Redesigning a minibinder against a bacterial cupin

The most distinctive residue of this site is a phenylalanine on one of the target's strands, where side chains from two of the binder's helices converge. The target is a cupin from Gammaproteobacteria, and the binder is a helical minibinder of 70 residues. All structures and binding outcomes here are computed estimates, and none has been measured.

Target sequence: MKEADWLLFQLDDLVSSVDRNGVAFKEFLRTPSLSCSVYHLPAGSKDMASAHEEDELYLVLEGRAQLRVGDSVRLVEKGTLMYVHAACSHAFFDIEEDLTVLAFFGAPVRAHLQRG

Starting binder: MTKEERIFLKLMEIVLEEYKEEIANAKEEDEDALFNKMLNKLVKYLNENDLGISEEKALIFYRAFMELVQ

Here is the predicted structure of the unmutated complex.
């Protein structure tokens, strides 16, 4: 089976593709070196601290929340783009408005580590 | 592996087993709706154990689900 050399996505389509009545998640692109997903958390949701073997970028498409990253706390809202180095702990909290983010994971920083 | 990760994996397996017939019978067009239903069941179980979900855990669960659907 032949895989496409390129793909095109529209942000509005990605946002509209998730069921917004609860927590939602969809991986919309997966390659050996890249994972791209849309992730949705309703206001008041509990987010678990995350630390993973990949570098991550995320982009806030909708919402308003606090983000704990390492020892820092930052407000995130539509338009926030953030890089998180592998193994750096982070968690959303005080989710005031329903949060929709794109999450991009790179290849594992330590190539010998297996993904869970 | 942390205590929280062990609880997550156990609860994920419980939900996959609970929905095994729906997974086996799922049509491609219904996969997204089924996954969202299962994800929210997993979140409910996590919350009952004083845990939340994360984008990483959602990805792990999504990939496990996708391995099982036809």
């Amino acid at each position: 089976m032949k895989e496409a050399d390129w793909l095109l996505f529209q942000l509005d389509d990605l946002v509209s593709s998730v069921d917004r009545n609860g927590v939602a998640f969809k991986e919309f692109l997966r390659t050996p070196s890249l994972s791209c997903s849309v992730y949705h958390l309703p206001a008041g949701s509990k987010d678990m601290a995350s630390a993973h073997e990949e570098d991550e970028l995320y982009l806030v498409l909708e919402g308003r929340a606090q983000l704990r990253v390492g020892d820092s706390v930052r407000l995130v809202e539509k338009g926030t783009l953030m890089y998180v180095h592998a193994a750096c702990s982070h968690a959303f909290f005080d989710i005031e408005e329903d949060l929709t983010v794109l999450a991009f994971f790179g290849a594992p920083v330590r190539a010998h580590l297996q993904r869970g | 592996m942390t205590k929280e990760e062990r609880i997550f994996l156990k609860l994920m397996e419980i939900v996959l087993e609970e929905y095994k017939e729906e997974i086996a019978n799922a049509k491609e067009e219904d996969e997204d709706a089924l996954f969202n239903k299962m994800l929210n069941k997993l979140v409910k179980y996590l919350n009952e154990n004083d845990l939340g979900i994360s984008e990483e855990k959602a990805l792990i669960f999504y990939r496990a689900f996708m391995e099982l659907v036809q």

That phenylalanine is target F25. The binder's second helix runs along target G22 to K26, the following loop pairs with the backbone of target M48, and the third helix crosses target F25, E27 and F105. Each design edits the current lead, meaning the best binder so far. Residues belong to the binder unless marked as the target's.

Given N47->M/A58->V, the model expects greatly diminished binding. N47, in the second helix, only grazes target K46, while A58, in the third, rests on target F25. The variant cannot be placed with confidence, so crowding by the branched valine is only a guess.

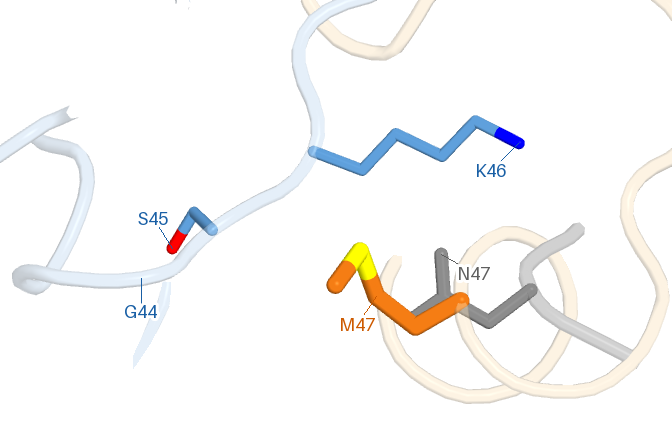
N47->M is laid onto the earlier pose near target S45 and K46, with the old side chain gray, the new one orange and target residues blue. Throughout, dashed lines are the polar contacts of just the one model drawn; a bond that most other predictions lack is treated as absent in the text.

By the model's reckoning, F35->M/N40->I/D50->E/S54->Y is a far weaker binder than the current lead. Originally F35 lies against target F25 and N40 hydrogen bonds to the backbone of target V23. In the loop, D50 brushes target K46 and S54 meets target M48. No reliable pose emerges, and the blame cannot be divided among the edits.

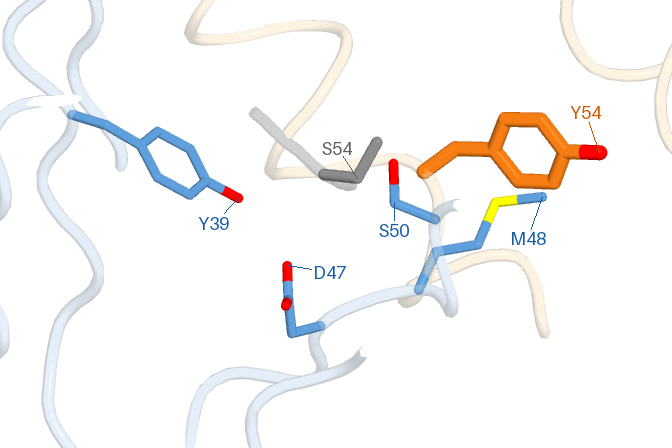
S54->Y is overlaid on the earlier pose beside target Y39, D47, M48 and S50.

The thing to know about L51->A/Y62->E is that it is predicted to weaken the interaction. Loop position 51 hardly reaches the target either way. In the third helix, glutamate keeps the tyrosine's contact with target F25 and bonds to the backbone of target E27, while R63 loses its hydrogen bond to target S35. Trading an aromatic ring for an acid next to another acid may be the cost.

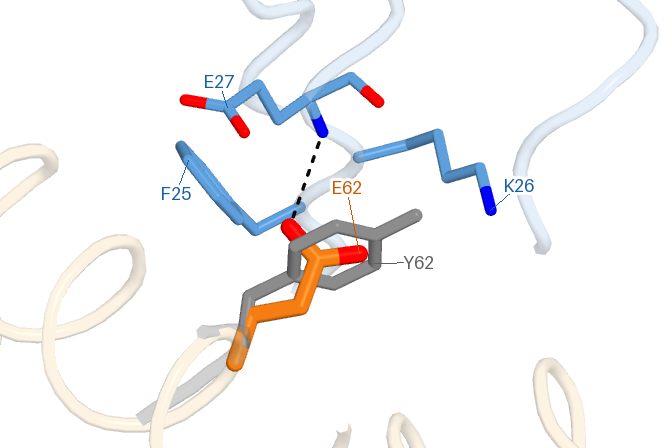
Y62->E is shown with target F25, K26 and E27.

The N47->G/L59->M variant is expected to bind about as strongly as the current lead, and is not kept. Glycine gives up a marginal touch on target K46. Methionine retains the leucine's packing against target F25 and F105, though not E27, suggesting that another hydrophobic side chain can serve at 59.

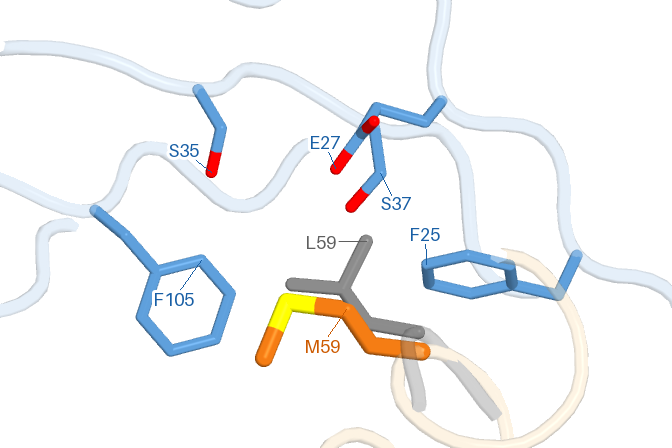
L59->M is shown among target F25, E27 and F105.

Relative to the current lead, G52->D/S54->N makes a roughly equivalent binder in the prediction. Both new loop residues lie against target M48, and N54 also reaches target S50 and bonds to the backbone of target A49. These extra contacts bring no clear gain, so the starting design stays.

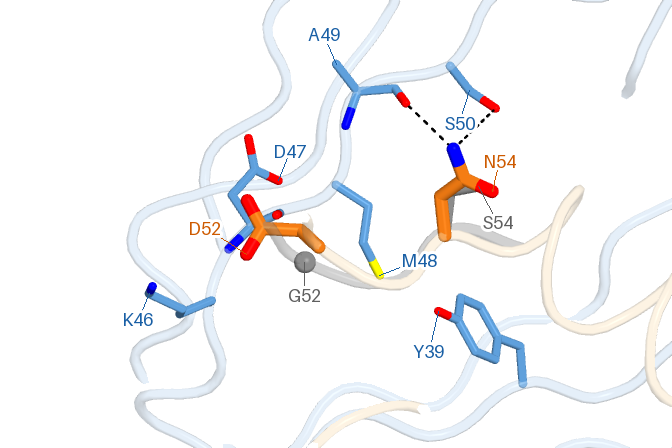
G52->D and S54->N appear along target K46 to S50.

I53->V/E56->G seems to enhance computed affinity, and becomes the current lead. Valine preserves the loop's backbone hydrogen bond with target M48 while its packing shifts from target V23 to Y39. Glycine, early in the third helix, drops the glutamate's contact with target H52. Removing a negative charge near an acidic part of the target might help, but the contacts do not settle it.

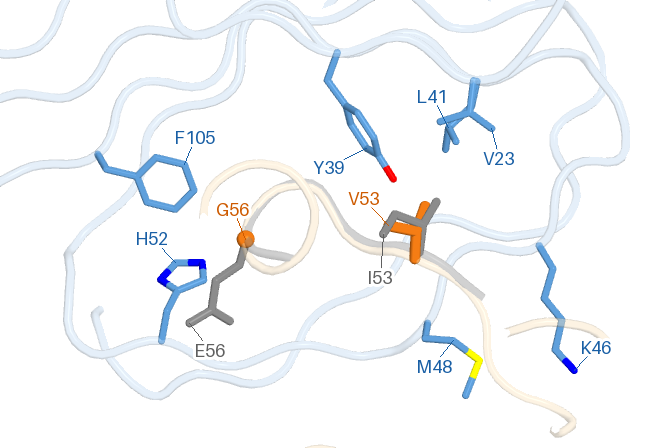
I53->V and E56->G are shown with target V23, Y39, M48 and H52.

With Y62->N/R63->W, the model expects diminished binding. Y62 spans target F25, K26 and E27, whereas asparagine reaches only the first. Tryptophan lies against target R30 and P108, but replaces the arginine's salt bridge to target E27 with a hydrogen bond. The lost ring at 62 or the lost charge pair could each account for the decline.

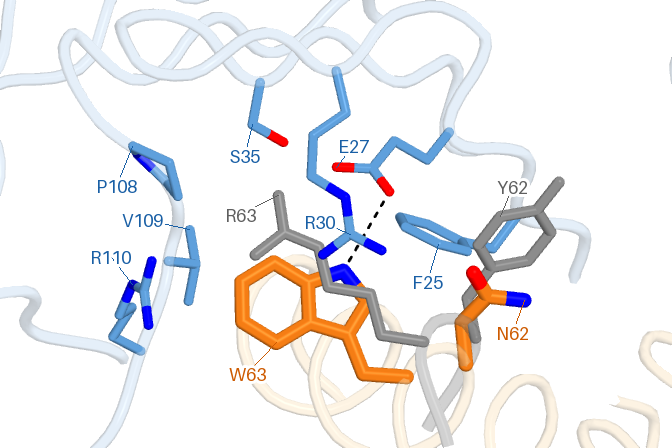
Y62->N and R63->W face target F25, E27, R30 and P108.

By the model's estimate, N36->S/N47->Q/G52->Y/L59->E is a much weaker binder. Serine loses the hold that N36, in the second helix, has on target A24 and the F25 backbone. Q47 makes no lasting contact, and Y52 gains packing against target K46 and M48. E59 forms a salt bridge with target R30, but leaves target F105 and sits near the like-charged target E27, plausibly a bad exchange for leucine.

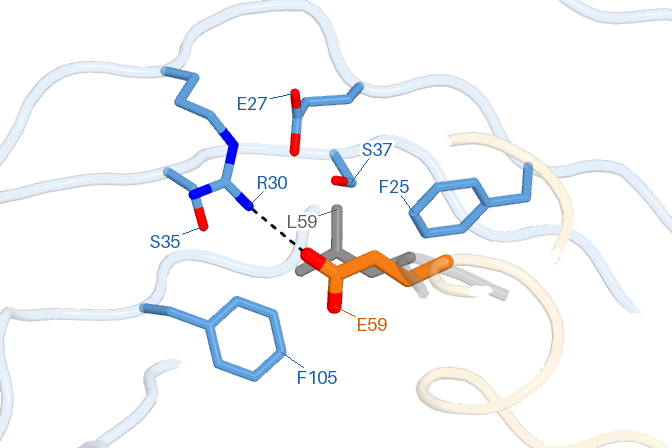
L59->E is shown with target F25, E27, R30 and F105.

N36->H/K57->Q leaves the predicted interaction about where it is, and is set aside. Histidine keeps contact with target A24, adds target D19, and bonds to the backbone of target N21 and V23 instead of F25, which may be an even trade. Position 57, in the third helix, loses only a faint touch on target A49.

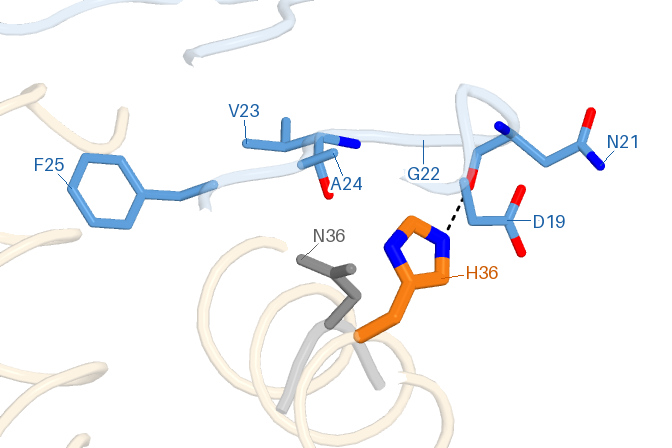
N36->H sits beside target D19, N21, V23 and A24.

The L39->W/N40->F variant is predicted to bind far less strongly. In the current lead's second helix, L39 rests against target V23, A24 and F25, while N40 touches target G22 and V23 and bonds to the latter's backbone. The model finds no dependable placement for the variant, so its contacts are unknown. Two large rings may not fit where the helix lies close to the target, and phenylalanine's side chain cannot supply the asparagine's hydrogen bond.

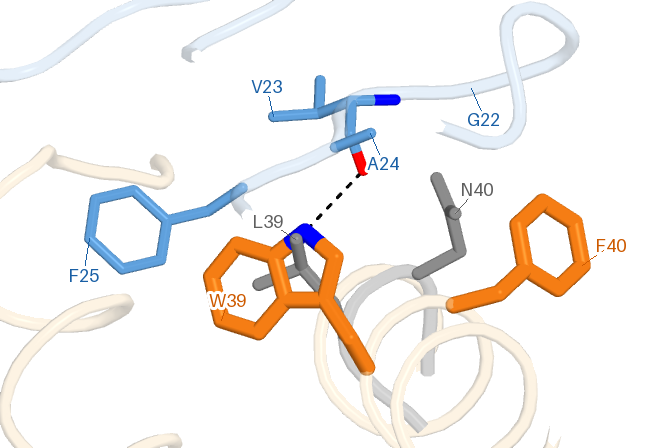
L39->W and N40->F are shown with target G22, V23, A24 and F25.

Relative to the current lead, N36->K/K57->R makes a poorer binder in the prediction. Lysine turns from target A24 and F25 toward target D19, forming a salt bridge, and arginine reaches target M48. Meanwhile D32 stops packing against target K26, and N40 against target G22. The new contacts perhaps come at the price of the second helix's seating along the strand.

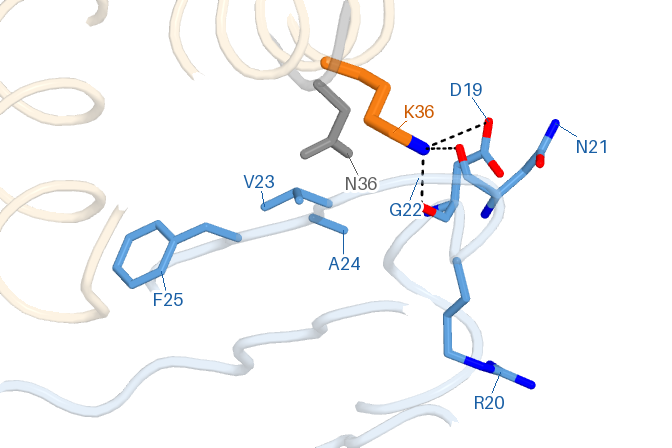
N36->K is shown near target D19, N21, G22 and V23.

N40->Q/S54->W seems to leave modelled affinity roughly intact, and is not adopted. Glutamine still touches target G22 but loses the bond to the target V23 backbone. Tryptophan lies on target M48 and bonds to the target A49 backbone. Position 54 apparently has room for bulk, and the bond from N40 is either dispensable or compensated here.

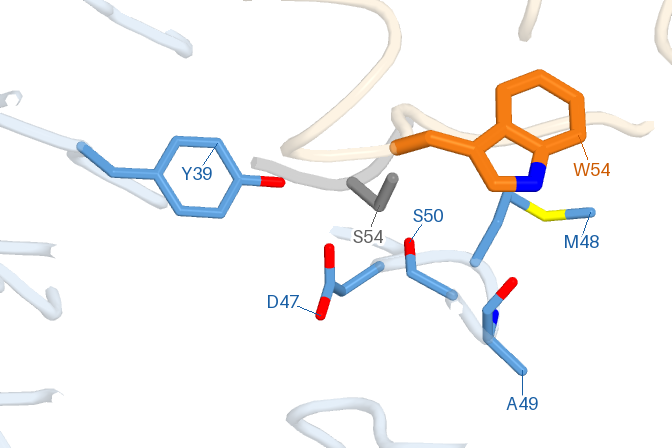
S54->W is shown beside target Y39, M48, A49 and S50.

V53->I/S54->N/E55->V/K57->Y appears to raise predicted affinity, and takes over as the current lead. E55 hydrogen bonds to target Y58 and H90, but holds its charge close to target D47 and E56. Valine gives up those bonds and nestles among target F25, Y39, Y58 and F105, an aromatic pocket that plausibly prefers a nonpolar occupant. The credit may be shared, since N54 meets target S50 and Y57 meets target M48. The restored I53 keeps the backbone pairing.

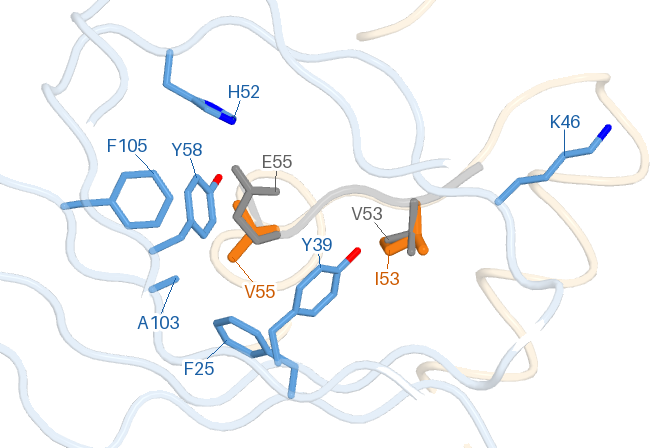
E55->V and V53->I are shown with target F25, Y39, Y58 and F105.

Given N47->D/G52->A, the model expects improved binding, so both edits carry forward. Position 47 goes from no stable contact to a salt bridge with target K46. Alanine packs against target K46 and M48, where glycine only skimmed the methionine. Either edit, or both, may help secure this target loop.

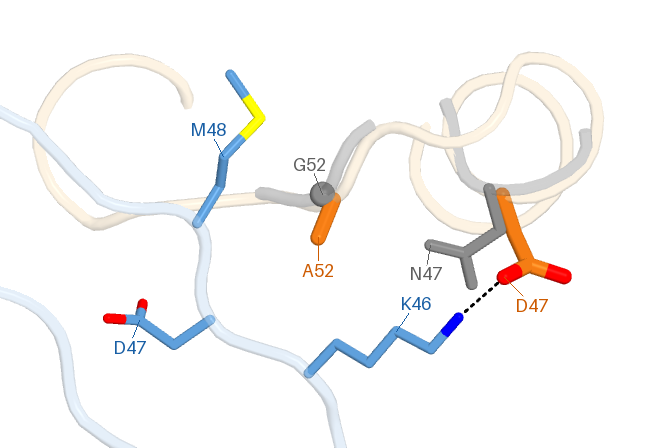
N47->D and G52->A lie beside target K46, D47 and M48.

The model reckons L39->T/I53->V/V55->A/R63->Q a far weaker binder than the current lead. Threonine, in the second helix, keeps target V23 but loses A24, and glutamine forfeits the salt bridge to target E27. V53 maintains the backbone pairing, while A55 touches the same aromatic rings as valine but presumably fills the space less well. Several losses probably add up.

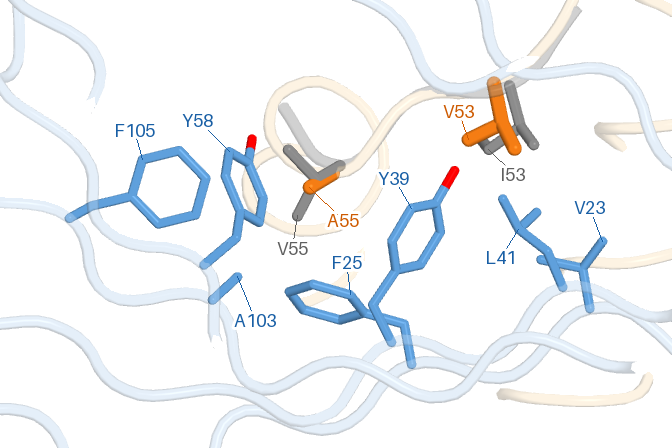
V55->A and I53->V appear with target V23, Y39, Y58 and F105.

The main point about I53->Y/A58->L is that it sharply weakens the modelled interaction. Tyrosine reaches target V23, L41 and K46, but the backbone bond to target M48 disappears. Leucine still meets target F25, yet D32 and N36 lose packing against target K26 and A24, respectively. The larger side chains may be prying the binder out of position.

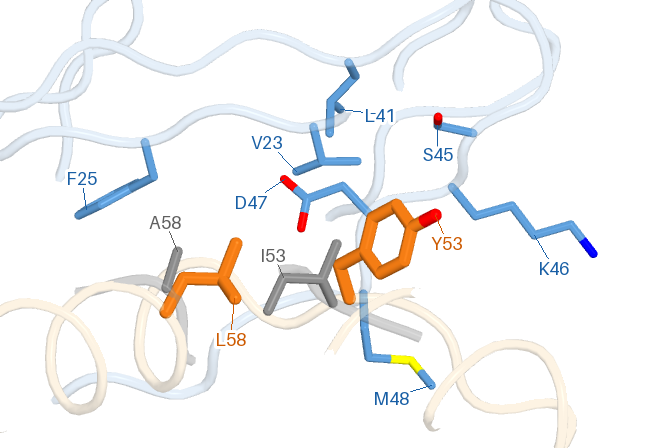
I53->Y and A58->L are shown with target V23, F25, L41 and M48.

The E4->A/N40->I/L51->Y/N54->T variant is expected to bind much less strongly. Alanine removes the first helix's contact with target M48, while Y51 touches that residue as leucine does. I40 and T54 lose the asparagines' hydrogen bonds to the backbone of target V23 and M48, respectively. Losing both together may be too much, though no edit is isolated.

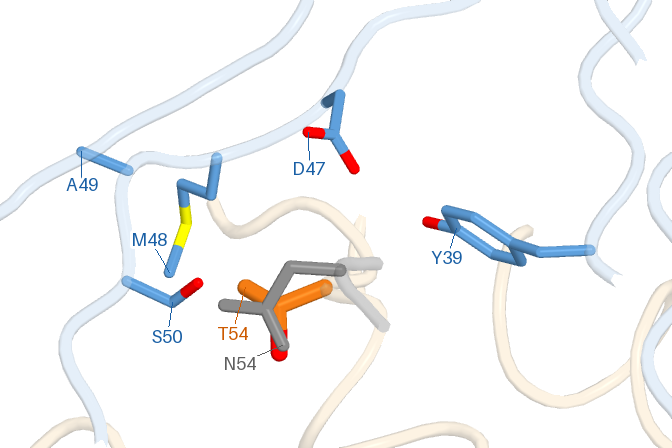
N54->T is shown beside target M48, A49 and S50.

The best design overall is therefore the one produced by N47->D/G52->A. It differs from the start by N47->D/G52->A/S54->N/E55->V/E56->G/K57->Y and is predicted to bind far better, with a confidently modelled interface.

Final binder: MTKEERIFLKLMEIVLEEYKEEIANAKEEDEDALFNKMLNKLVKYLDENDLAINVGYALIFYRAFMELVQ

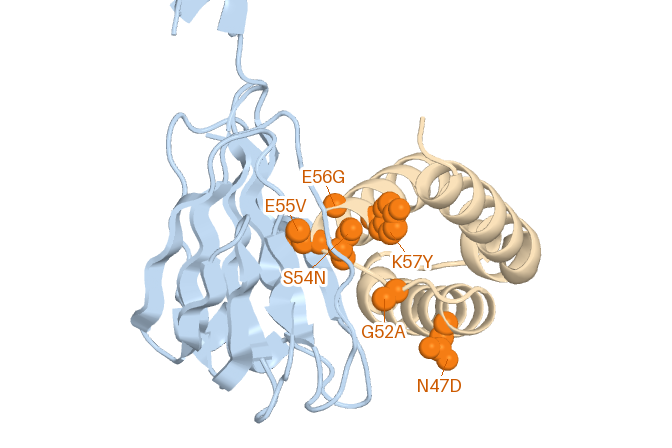
The final complex has the target in pale blue and the binder in pale orange, with side chains that differ from the start as orange spheres.

The predictions favor a hydrophobic center, with F35, A58, L59 and Y62 around target F25, L39 and V43 on target V23, and valine at 55 against target Y39, Y58 and F105. Position 53 suits isoleucine or valine, with its backbone paired to target M48, and 59 tolerates methionine. At the rim, they favor D32, D47 and R63 opposite target K26, K46 and E27, respectively, along with alanine at 52 and asparagines at 36, 40 and 54 that bond to the target's backbone.

They disfavor designs that enlarge 58, put an acid at 59, remove the ring at 62 or the charge at 63, swap L39 for threonine or tryptophan, or make 40 hydrophobic. Those edits always come with others, so each warning is an inference. Extra contacts alone do not reliably improve predicted binding, particularly when existing packing is lost along the way.